The target is the vacuolar H+-transporting two-sector ATPase F subunit from Pseudomonadota.

Target sequence: MQAVAFIGDELSATGFRLAGAAVFIVPPSEAGEALETARAESELVLIAAAHARTVSADLLDEALRSVRPLTVVVEDVLSRQPPPDLELEMRRALGVEIA

Starting nanobody, numbered sequentially along the chain: QVQLVESGGGPVEAGGSLRLSCAASGRTARLRFMAWFRQAPGKEREFLSVLDWKKGTTSIADSVKGRFTMSRDPAKITVYLQMNGLKPEDTAVYYCAATTIYFSPKRVSPSYFDDWGQGTQVTVSS

Structure prediction before any mutation:
């Protein structure tokens, strides 16, 4: 039995792995199977929002209402695309440095 | 950290067979997958097969399906690659790899594997 599992994409999983979580790197379309596996082996399951959106409503509802294991949907602010304004600011900074 | 030692490579005539072994030691309690890869001179490392250590199930790459089979001995923490009908194109260094990461066996990447053996040479003569 593991303490914490994380289900998400590769970039998001890196931080959780360094923090000691058991990581499940799967595409969102395979999130349901990953969630079932993680719930069988872990006390706390963290699942990225993009992955949670693809899980059947029945499975997700069961997971979220369960007290053992606990399941929490997490947002990943850094591993997705940056916000449009941040992307624009990065492009401006890069252009200034080149010039 | 898992230490991996491959064995069983060597020269073989075309049409022949070899069985490779890979013994794992060290911190094996959280082992999730073991896999075989190969790398021919001048080519990228090629995925061959993966075994889910907890379920005991295997998946094999289409390029070697029907000729190569992966299996394990849980008591020895060892996986095997049975290679039949060998061709000169199978000449390569064969690597064993291991990881604690769960991933889809349909989408295997070398970057998911933290521990690698030193490799064993397989040379298939015509």
């Amino acid at each position: 039995m593991q303490a914490v599992a994380f289900i998400g994409d590769e970039l998001s999983a890196t931080g959780f792995r360094l923090a000691g979580a058991a990581v499940f790197i799967v595409p969102p379309s395979e999130a349901g199977e990953a969630l079932e596996t993680a719930r069988a082996e872990s006390e706390l399951v963290l699942i990225a929002a993009a992955h949670a959106r693809t899980v059947s409503a029945d499975l997700l509802d069961e997971a979220l209402r369960s007290v053992r294991p606990l399941t929490v949907v997490v947002e990943d602010v850094l591993s997705r695309q940056p916000p449009p304004d941040l992307e624009l600011e990065m492009r401006r900074a890069l252009g200034v440095e080149i010039a | 950290q898992v230490q991996l030692v491959e064995s069983g490579g060597g020269p073989v005539e075309a049409g022949g067979s070899l069985r490779l072994s890979c013994a794992a030691s060290g911190r094996t309690a959280r082992l999730r997958f073991m896999a075989w890869f190969r790398q021919a001179p001048g080519k990228e490392r090629e995925f061959l097969s993966v075994l889910d250590w907890k379920k005991g199930t295997t998946s094999i790459a289409d390029s070697v399906k029907g000729r190569f089979t992966m299996s394990r001995d849980p008591a020895k923490i060892t996986v095997y690659l049975q290679m039949n009908g060998l061709k000169p194109e199978d000449t390569a260094v064969y690597y064993c790899a291991a990881t604690t990461i769960y991933f889809s066996p349909k989408r295997v990447s070398p970057s998911y594997f933290d521990d690698w053996g030193q490799g064993t040479q397989v040379t298939v003569s015509s």

Every structure and outcome here is computed rather than measured.

## Step 1: CDR3

Could p.Thr100Asp boost binding?

Prediction: Yes, it likely does. The binder's Thr100 only grazes target Arg17, whereas aspartate forms a salt bridge with it. The binder's Asp114 already pairs with this arginine, so a second negative charge seems to suit it. The mutation carries forward.

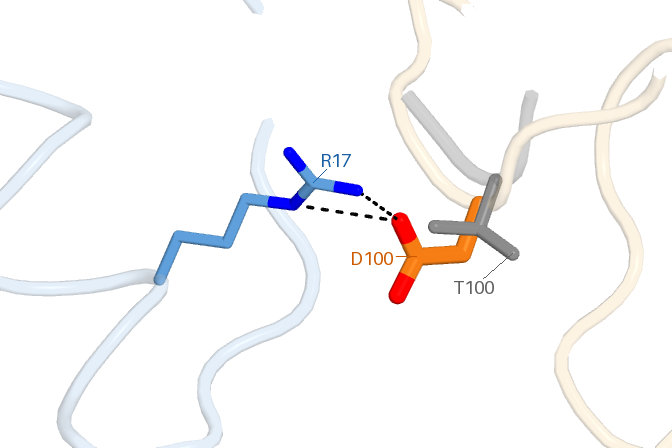
p.Thr100Asp beside target Arg17, with the old side chain gray, the new one orange and target residues blue. Dashes in these pictures mark polar contacts in a single prediction; only those that persist from model to model count as bonds in the text.

## Step 2: CDR1 and CDR3

Does p.Arg32Leu with p.Ile101Phe at least match the best design so far?

Prediction: No, it falls far short. Leucine cannot reproduce Arg32's salt bridge to target Glu41, and phenylalanine adds bulk where Ile101 sits against target Arg17, Val23 and Ile25. No reliable complex emerges, and either change could be responsible.

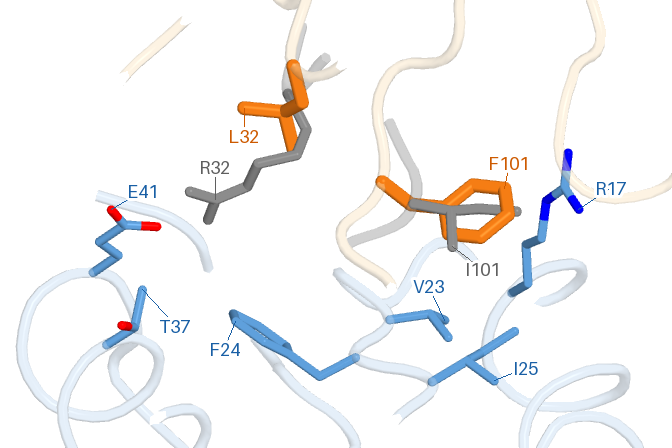
p.Arg32Leu and p.Ile101Phe with target Arg17, Val23, Ile25 and Glu41.

## Step 3: CDR1 and CDR3

Would you expect p.Arg32Phe with p.Phe103Ile to loosen the binder's hold?

Prediction: Yes, it loosens. Position 32 trades its bridge to target Glu41 for packing against Phe24. Position 103 stays peripheral, while the binder's Tyr102 gains contact with target Ala34 and Thr37. The added packing apparently cannot replace the charge pair.

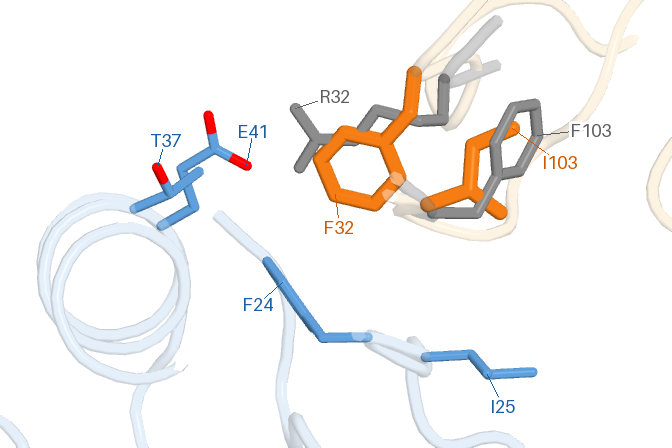
p.Arg32Phe and p.Phe103Ile with target Phe24, Ile25, Thr37 and Glu41.

## Step 4: CDR3

Could p.Asp100Tyr with p.Asp114Ser strengthen binding?

Prediction: No, it likely weakens binding sharply. Both salt bridges to target Arg17 vanish, and neither neutral replacement makes lasting contact. The binder's Arg107 picks up target Glu30, seemingly too little to compensate.

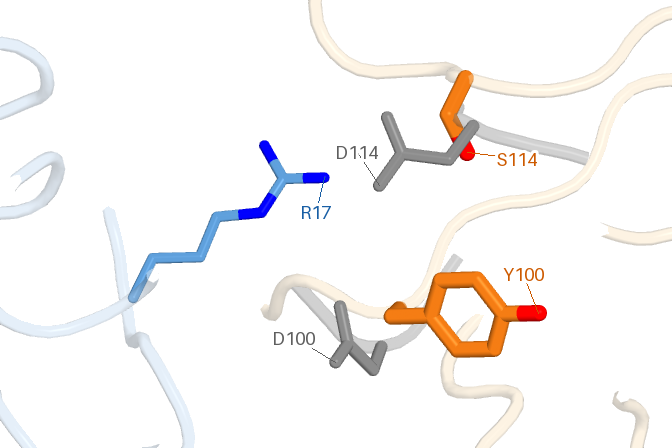
p.Asp100Tyr and p.Asp114Ser with target Arg17.

## Step 5: CDR3

Does p.Ile101Gln with p.Tyr112Phe keep up with the best design so far?

Prediction: No, it trails badly. Polar Gln101 still touches target Arg17 but leaves hydrophobic Val23 and Ile25. Phe112, lacking tyrosine's hydroxyl, no longer rests against target Glu10. Both losses may contribute.

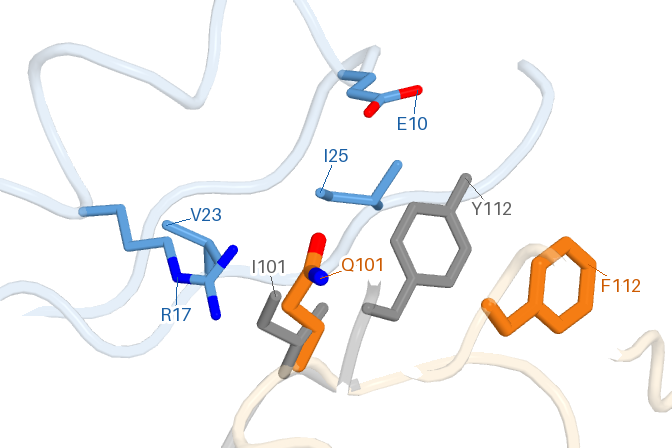
p.Ile101Gln and p.Tyr112Phe with target Glu10, Arg17, Val23 and Ile25.

## Step 6: CDR3

Would p.Ile101Phe with p.Ser104Pro loosen the hold?

Prediction: Yes, greatly. Phe101 keeps isoleucine's three partners. Pro104 lies against target Val26, Pro27 and Glu30 but cannot make serine's hydrogen bond to Glu30. That loss or a stiffer loop may matter, though new contacts elsewhere (binder Arg30 to target Gly20, binder Arg107 to target Glu30) make the drop hard to explain.

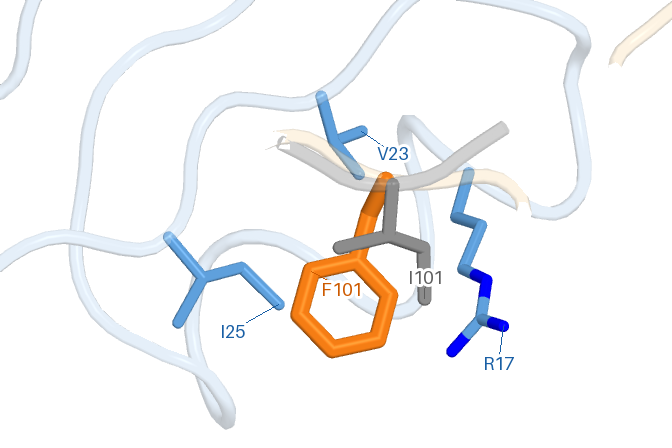
p.Ile101Phe with target Arg17, Val23 and Ile25.

## Step 7: CDR3

Could p.Asp100Ile with p.Tyr102Gln improve binding?

Prediction: No, binding likely drops steeply, and the model finds no convincing arrangement. Isoleucine removes a charge facing target Arg17. Glutamine removes the ring that covers target Phe24 and Val26, at a position whose backbone hydrogen-bonds to target Val23 and Ile25.

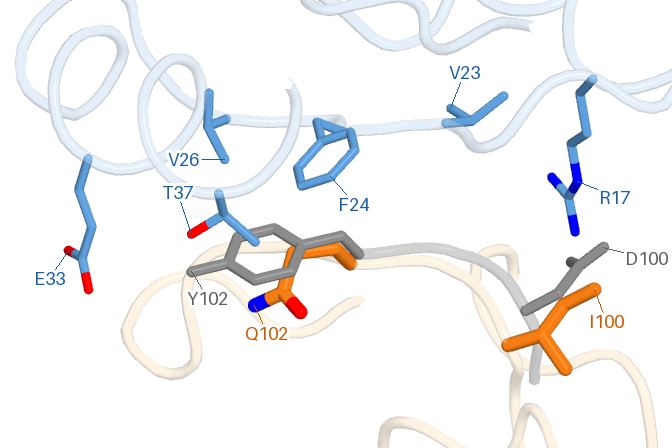
p.Asp100Ile and p.Tyr102Gln with target Arg17, Val23, Phe24 and Val26.

## Step 8: CDR1 and CDR2

Is p.Arg32Ala with p.Lys55His at least as good as the best design so far?

Prediction: No, it is much worse. Position 32 loses its bridge to target Glu41, and position 55 its hydrogen bond to target Thr37. Both shorter replacements seem out of reach of this helix. The binder's Lys54 pairs with Glu41 instead, without rescuing the design.

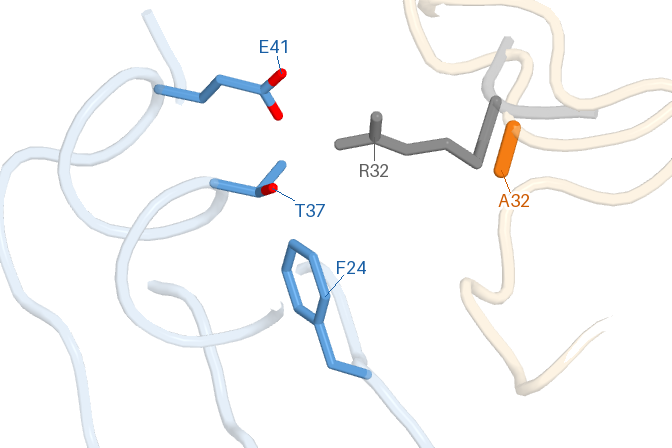
p.Arg32Ala with target Phe24, Thr37 and Glu41.

## Step 9: CDR2 and CDR3

Would you expect p.Asp52Tyr with p.Phe103Ile to weaken the grip?

Prediction: No, it tightens it. Asp52 has no stable contact, while tyrosine brushes target Thr37 and removes a negative charge near an acidic helix. Ile103 skims target Ile25 and Val26. The binder's Ser111 gains a hydrogen bond to target Glu10, and its Tyr102 reaches target Ala34 and Thr37, as in step 3. The smaller residue at 103 may let that ring settle, but neither mutation is tested alone. Both carry forward.

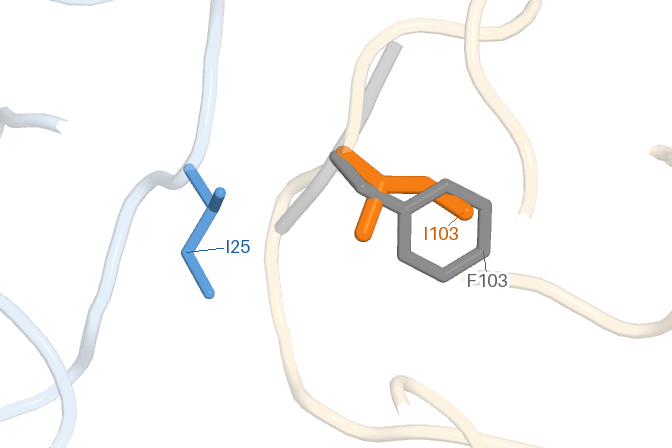
p.Phe103Ile with target Ile25.

## Step 10: CDR3

Could p.Tyr102Ile boost binding?

Prediction: No, it likely reduces binding severely. Tyr102 now spans target Phe24, Val26, Ala34 and Thr37, and with isoleucine no dependable complex forms. Hydrophobicity alone appears insufficient for this broad patch.

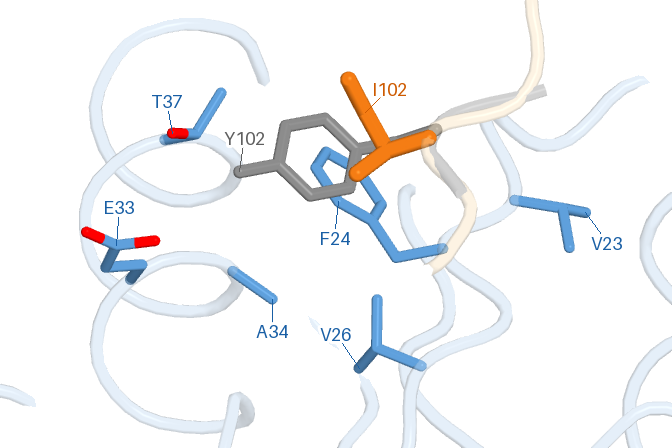
p.Tyr102Ile with target Phe24, Val26, Ala34 and Thr37.

## Step 11: CDR2 and CDR3

Does p.Trp53Leu with p.Ser109Lys clear the bar set by the best design so far?

Prediction: Yes, and surpasses it. Position 53 makes no lasting contact either way. Ser109 makes none either, but the long, positive lysine bridges to target Glu10, while the binder's Ser111 loses its hydrogen bond there. The bridge is a plausible cause, though the mutations arrive together. Both are kept.

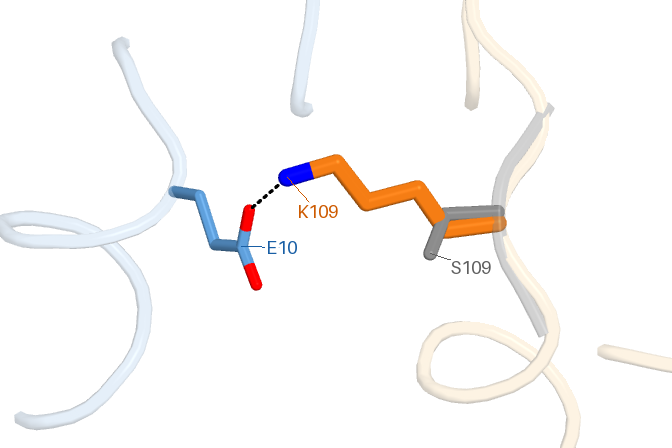
p.Ser109Lys with target Glu10.

## Step 12: CDR3

Would p.Ser111Arg loosen the hold?

Prediction: No, the hold is about the same. Where serine barely reaches target Glu10, arginine lies against it and forms a salt bridge, but the binder's Lys109 loses its own. One bridge apparently just replaces another. Ser111 stays.

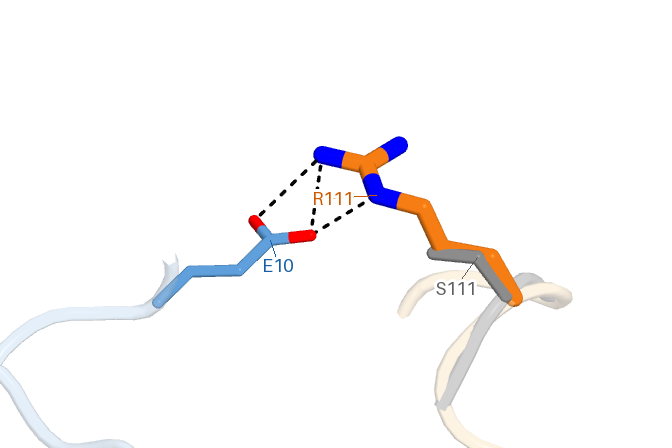
p.Ser111Arg with target Glu10.

## Step 13: CDR2 and CDR3

Could p.Lys55Asn with p.Lys106Arg strengthen binding?

Prediction: No, binding likely stays level. Asparagine gives up the bridge Lys55 now makes to target Glu33, and position 106 only grazes target Glu30 with either side chain. The lost bridge may be dispensable. Neither mutation is kept.

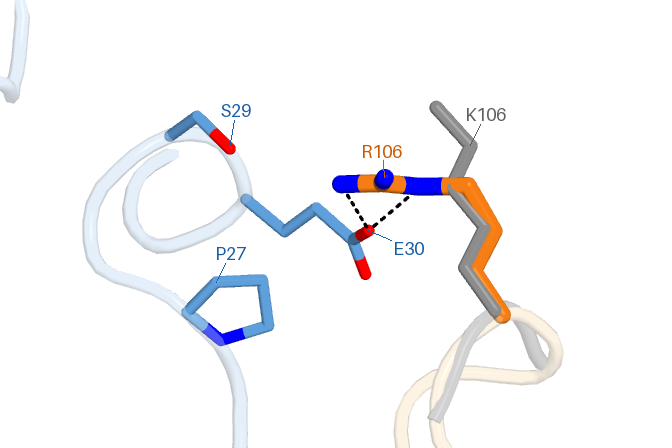
p.Lys106Arg with target Pro27, Ser29 and Glu30.

## Step 14: CDR3

Does p.Asp100Ser with p.Tyr102Leu match the best design so far?

Prediction: No, it falls well short, with no trustworthy placement on the target. Serine lacks the charge to pair with target Arg17, and leucine lacks tyrosine's flat ring. Step 10 suggests that losing the ring could be enough.

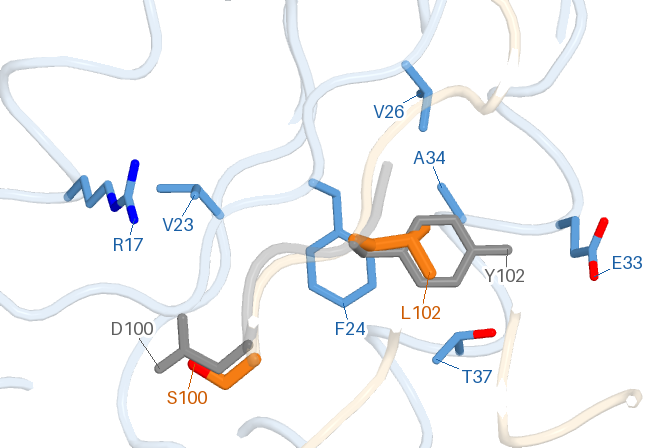
p.Asp100Ser and p.Tyr102Leu with target Arg17, Phe24, Val26 and Thr37.

## Step 15: CDR3

Would you expect p.Arg107Lys to weaken the grip?

Prediction: No, it is essentially unchanged. Arginine leans on target Pro27, while lysine keeps the charge but makes no persistent contact. This packing seems to add little. Arg107 stays.

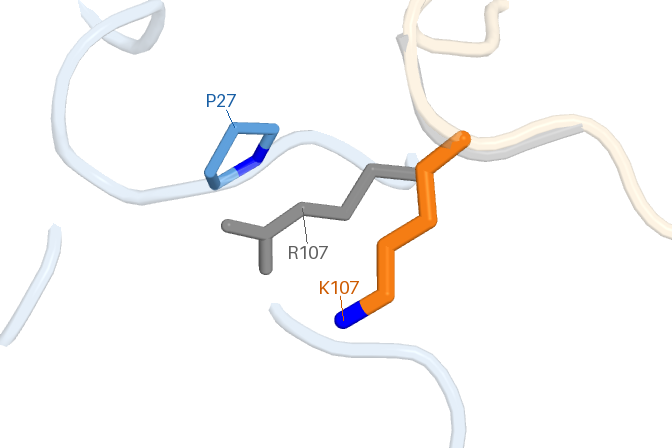
p.Arg107Lys with target Pro27.

## Step 16: CDR3

Could p.Tyr102Arg improve binding?

Prediction: No, it likely cuts binding sharply, leaving no credible complex. Although target Glu33 is nearby, a flexible, charged side chain probably suits the largely nonpolar surface under Tyr102 poorly.

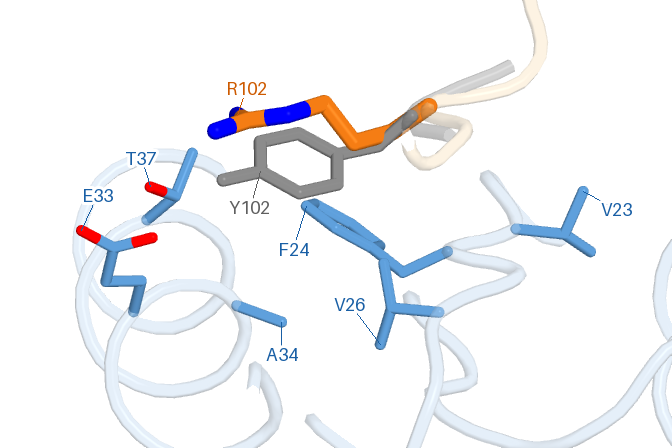
p.Tyr102Arg with target Phe24, Val26, Glu33 and Ala34.

## Step 17: CDR3

Is p.Ile101Val with p.Ser104Met as good as the best design so far?

Prediction: No, it is far behind, and the model cannot place it reliably. Valine offers less surface to target Val23 and Ile25. Methionine may crowd the spot where Ser104 touches target Pro27 and hydrogen-bonds to Glu30 and the Ile25 backbone. Their effects cannot be separated.

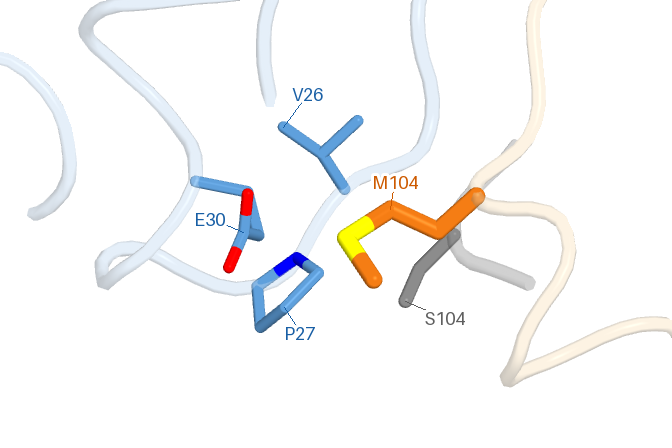
p.Ser104Met with target Val26, Pro27 and Glu30.

## Step 18: CDR3

Would p.Ile103Ser with p.Asp114Gln loosen the hold?

Prediction: Yes, considerably. Gln114 reduces a salt bridge with target Arg17 to a hydrogen bond. Ser103 swaps light contact for a hydrogen bond to the target's Ile25 backbone, while the binder's Ser104 loses its own bond there and its contact with target Pro27. Both the lost charge and the rearrangement may cost.

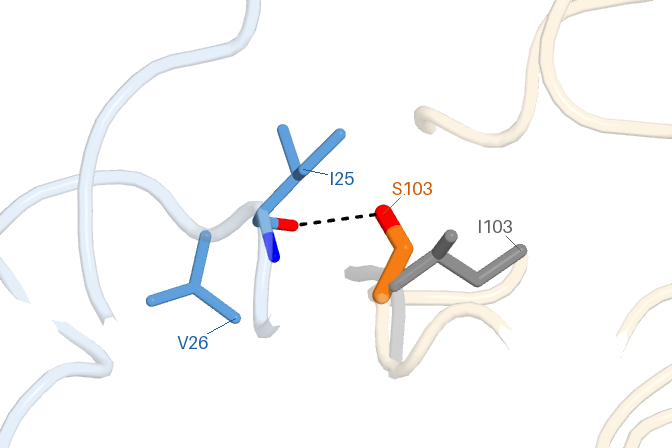
p.Ile103Ser with target Ile25 and Val26.

## Step 19: CDR3

Could p.Tyr102Trp boost binding?

Prediction: No, it likely reduces binding greatly. Tryptophan keeps the backbone hydrogen bonds and still touches target Phe24 and Thr37, but exchanges Val26 and Ala34 for Glu33. The larger ring appears to fit less well, so the site seems to select for shape.

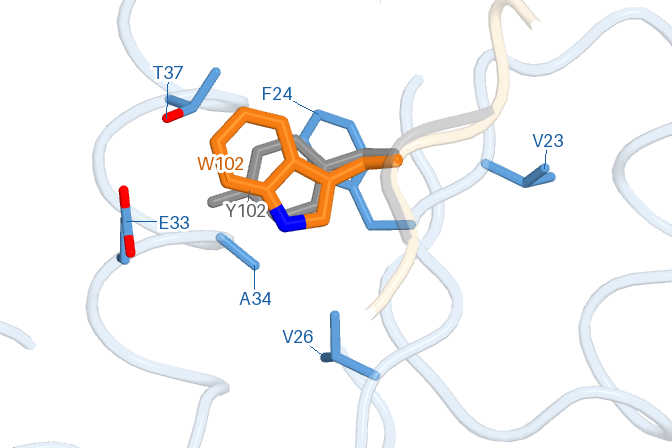
p.Tyr102Trp with target Phe24, Val26, Glu33, Ala34 and Thr37.

## The best design

The design from step 11 is the best overall, predicted to bind far better than the start, with a confidently modelled interface. It carries p.Asp52Tyr, p.Trp53Leu, p.Thr100Asp, p.Phe103Ile and p.Ser109Lys.

Final sequence: QVQLVESGGGPVEAGGSLRLSCAASGRTARLRFMAWFRQAPGKEREFLSVLYLKKGTTSIADSVKGRFTMSRDPAKITVYLQMNGLKPEDTAVYYCAATDIYISPKRVKPSYFDDWGQGTQVTVSS

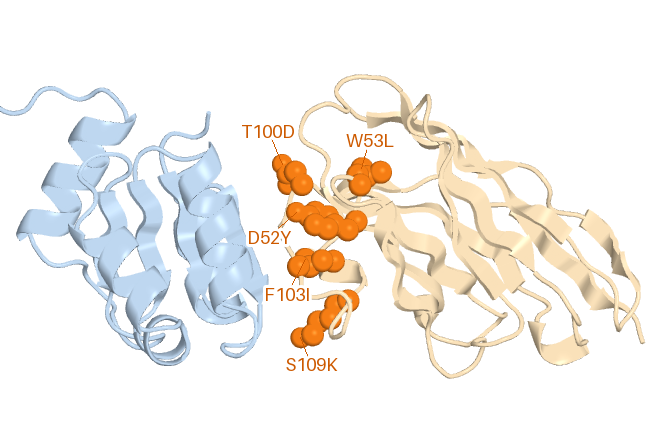
The final complex, with the target pale blue, the binder pale orange and mutated side chains as orange spheres.

## What this target wants

The predictions favor a CDR3 that pairs, backbone to backbone, with the target strand at Val23 and Ile25. Tyrosine at binder position 102 is the clearest preference, since branched, charged and larger aromatic replacements each fare far worse alone. Beside it they favor hydrophobic Ile101 and small, polar Ser104, although these are only changed in pairs.

Around that core, the predictions favor complementary charges: binder Asp100 and Asp114 for target Arg17, binder Arg32 for target Glu41, and one positive partner, such as binder Lys109, for target Glu10. Binder positions 55, 106, 107 and 111 look more forgiving. The changes to avoid are replacing Tyr102, disturbing the backbone pairing around it, and giving up the salt bridges to target Arg17 or Glu41 for neutral side chains.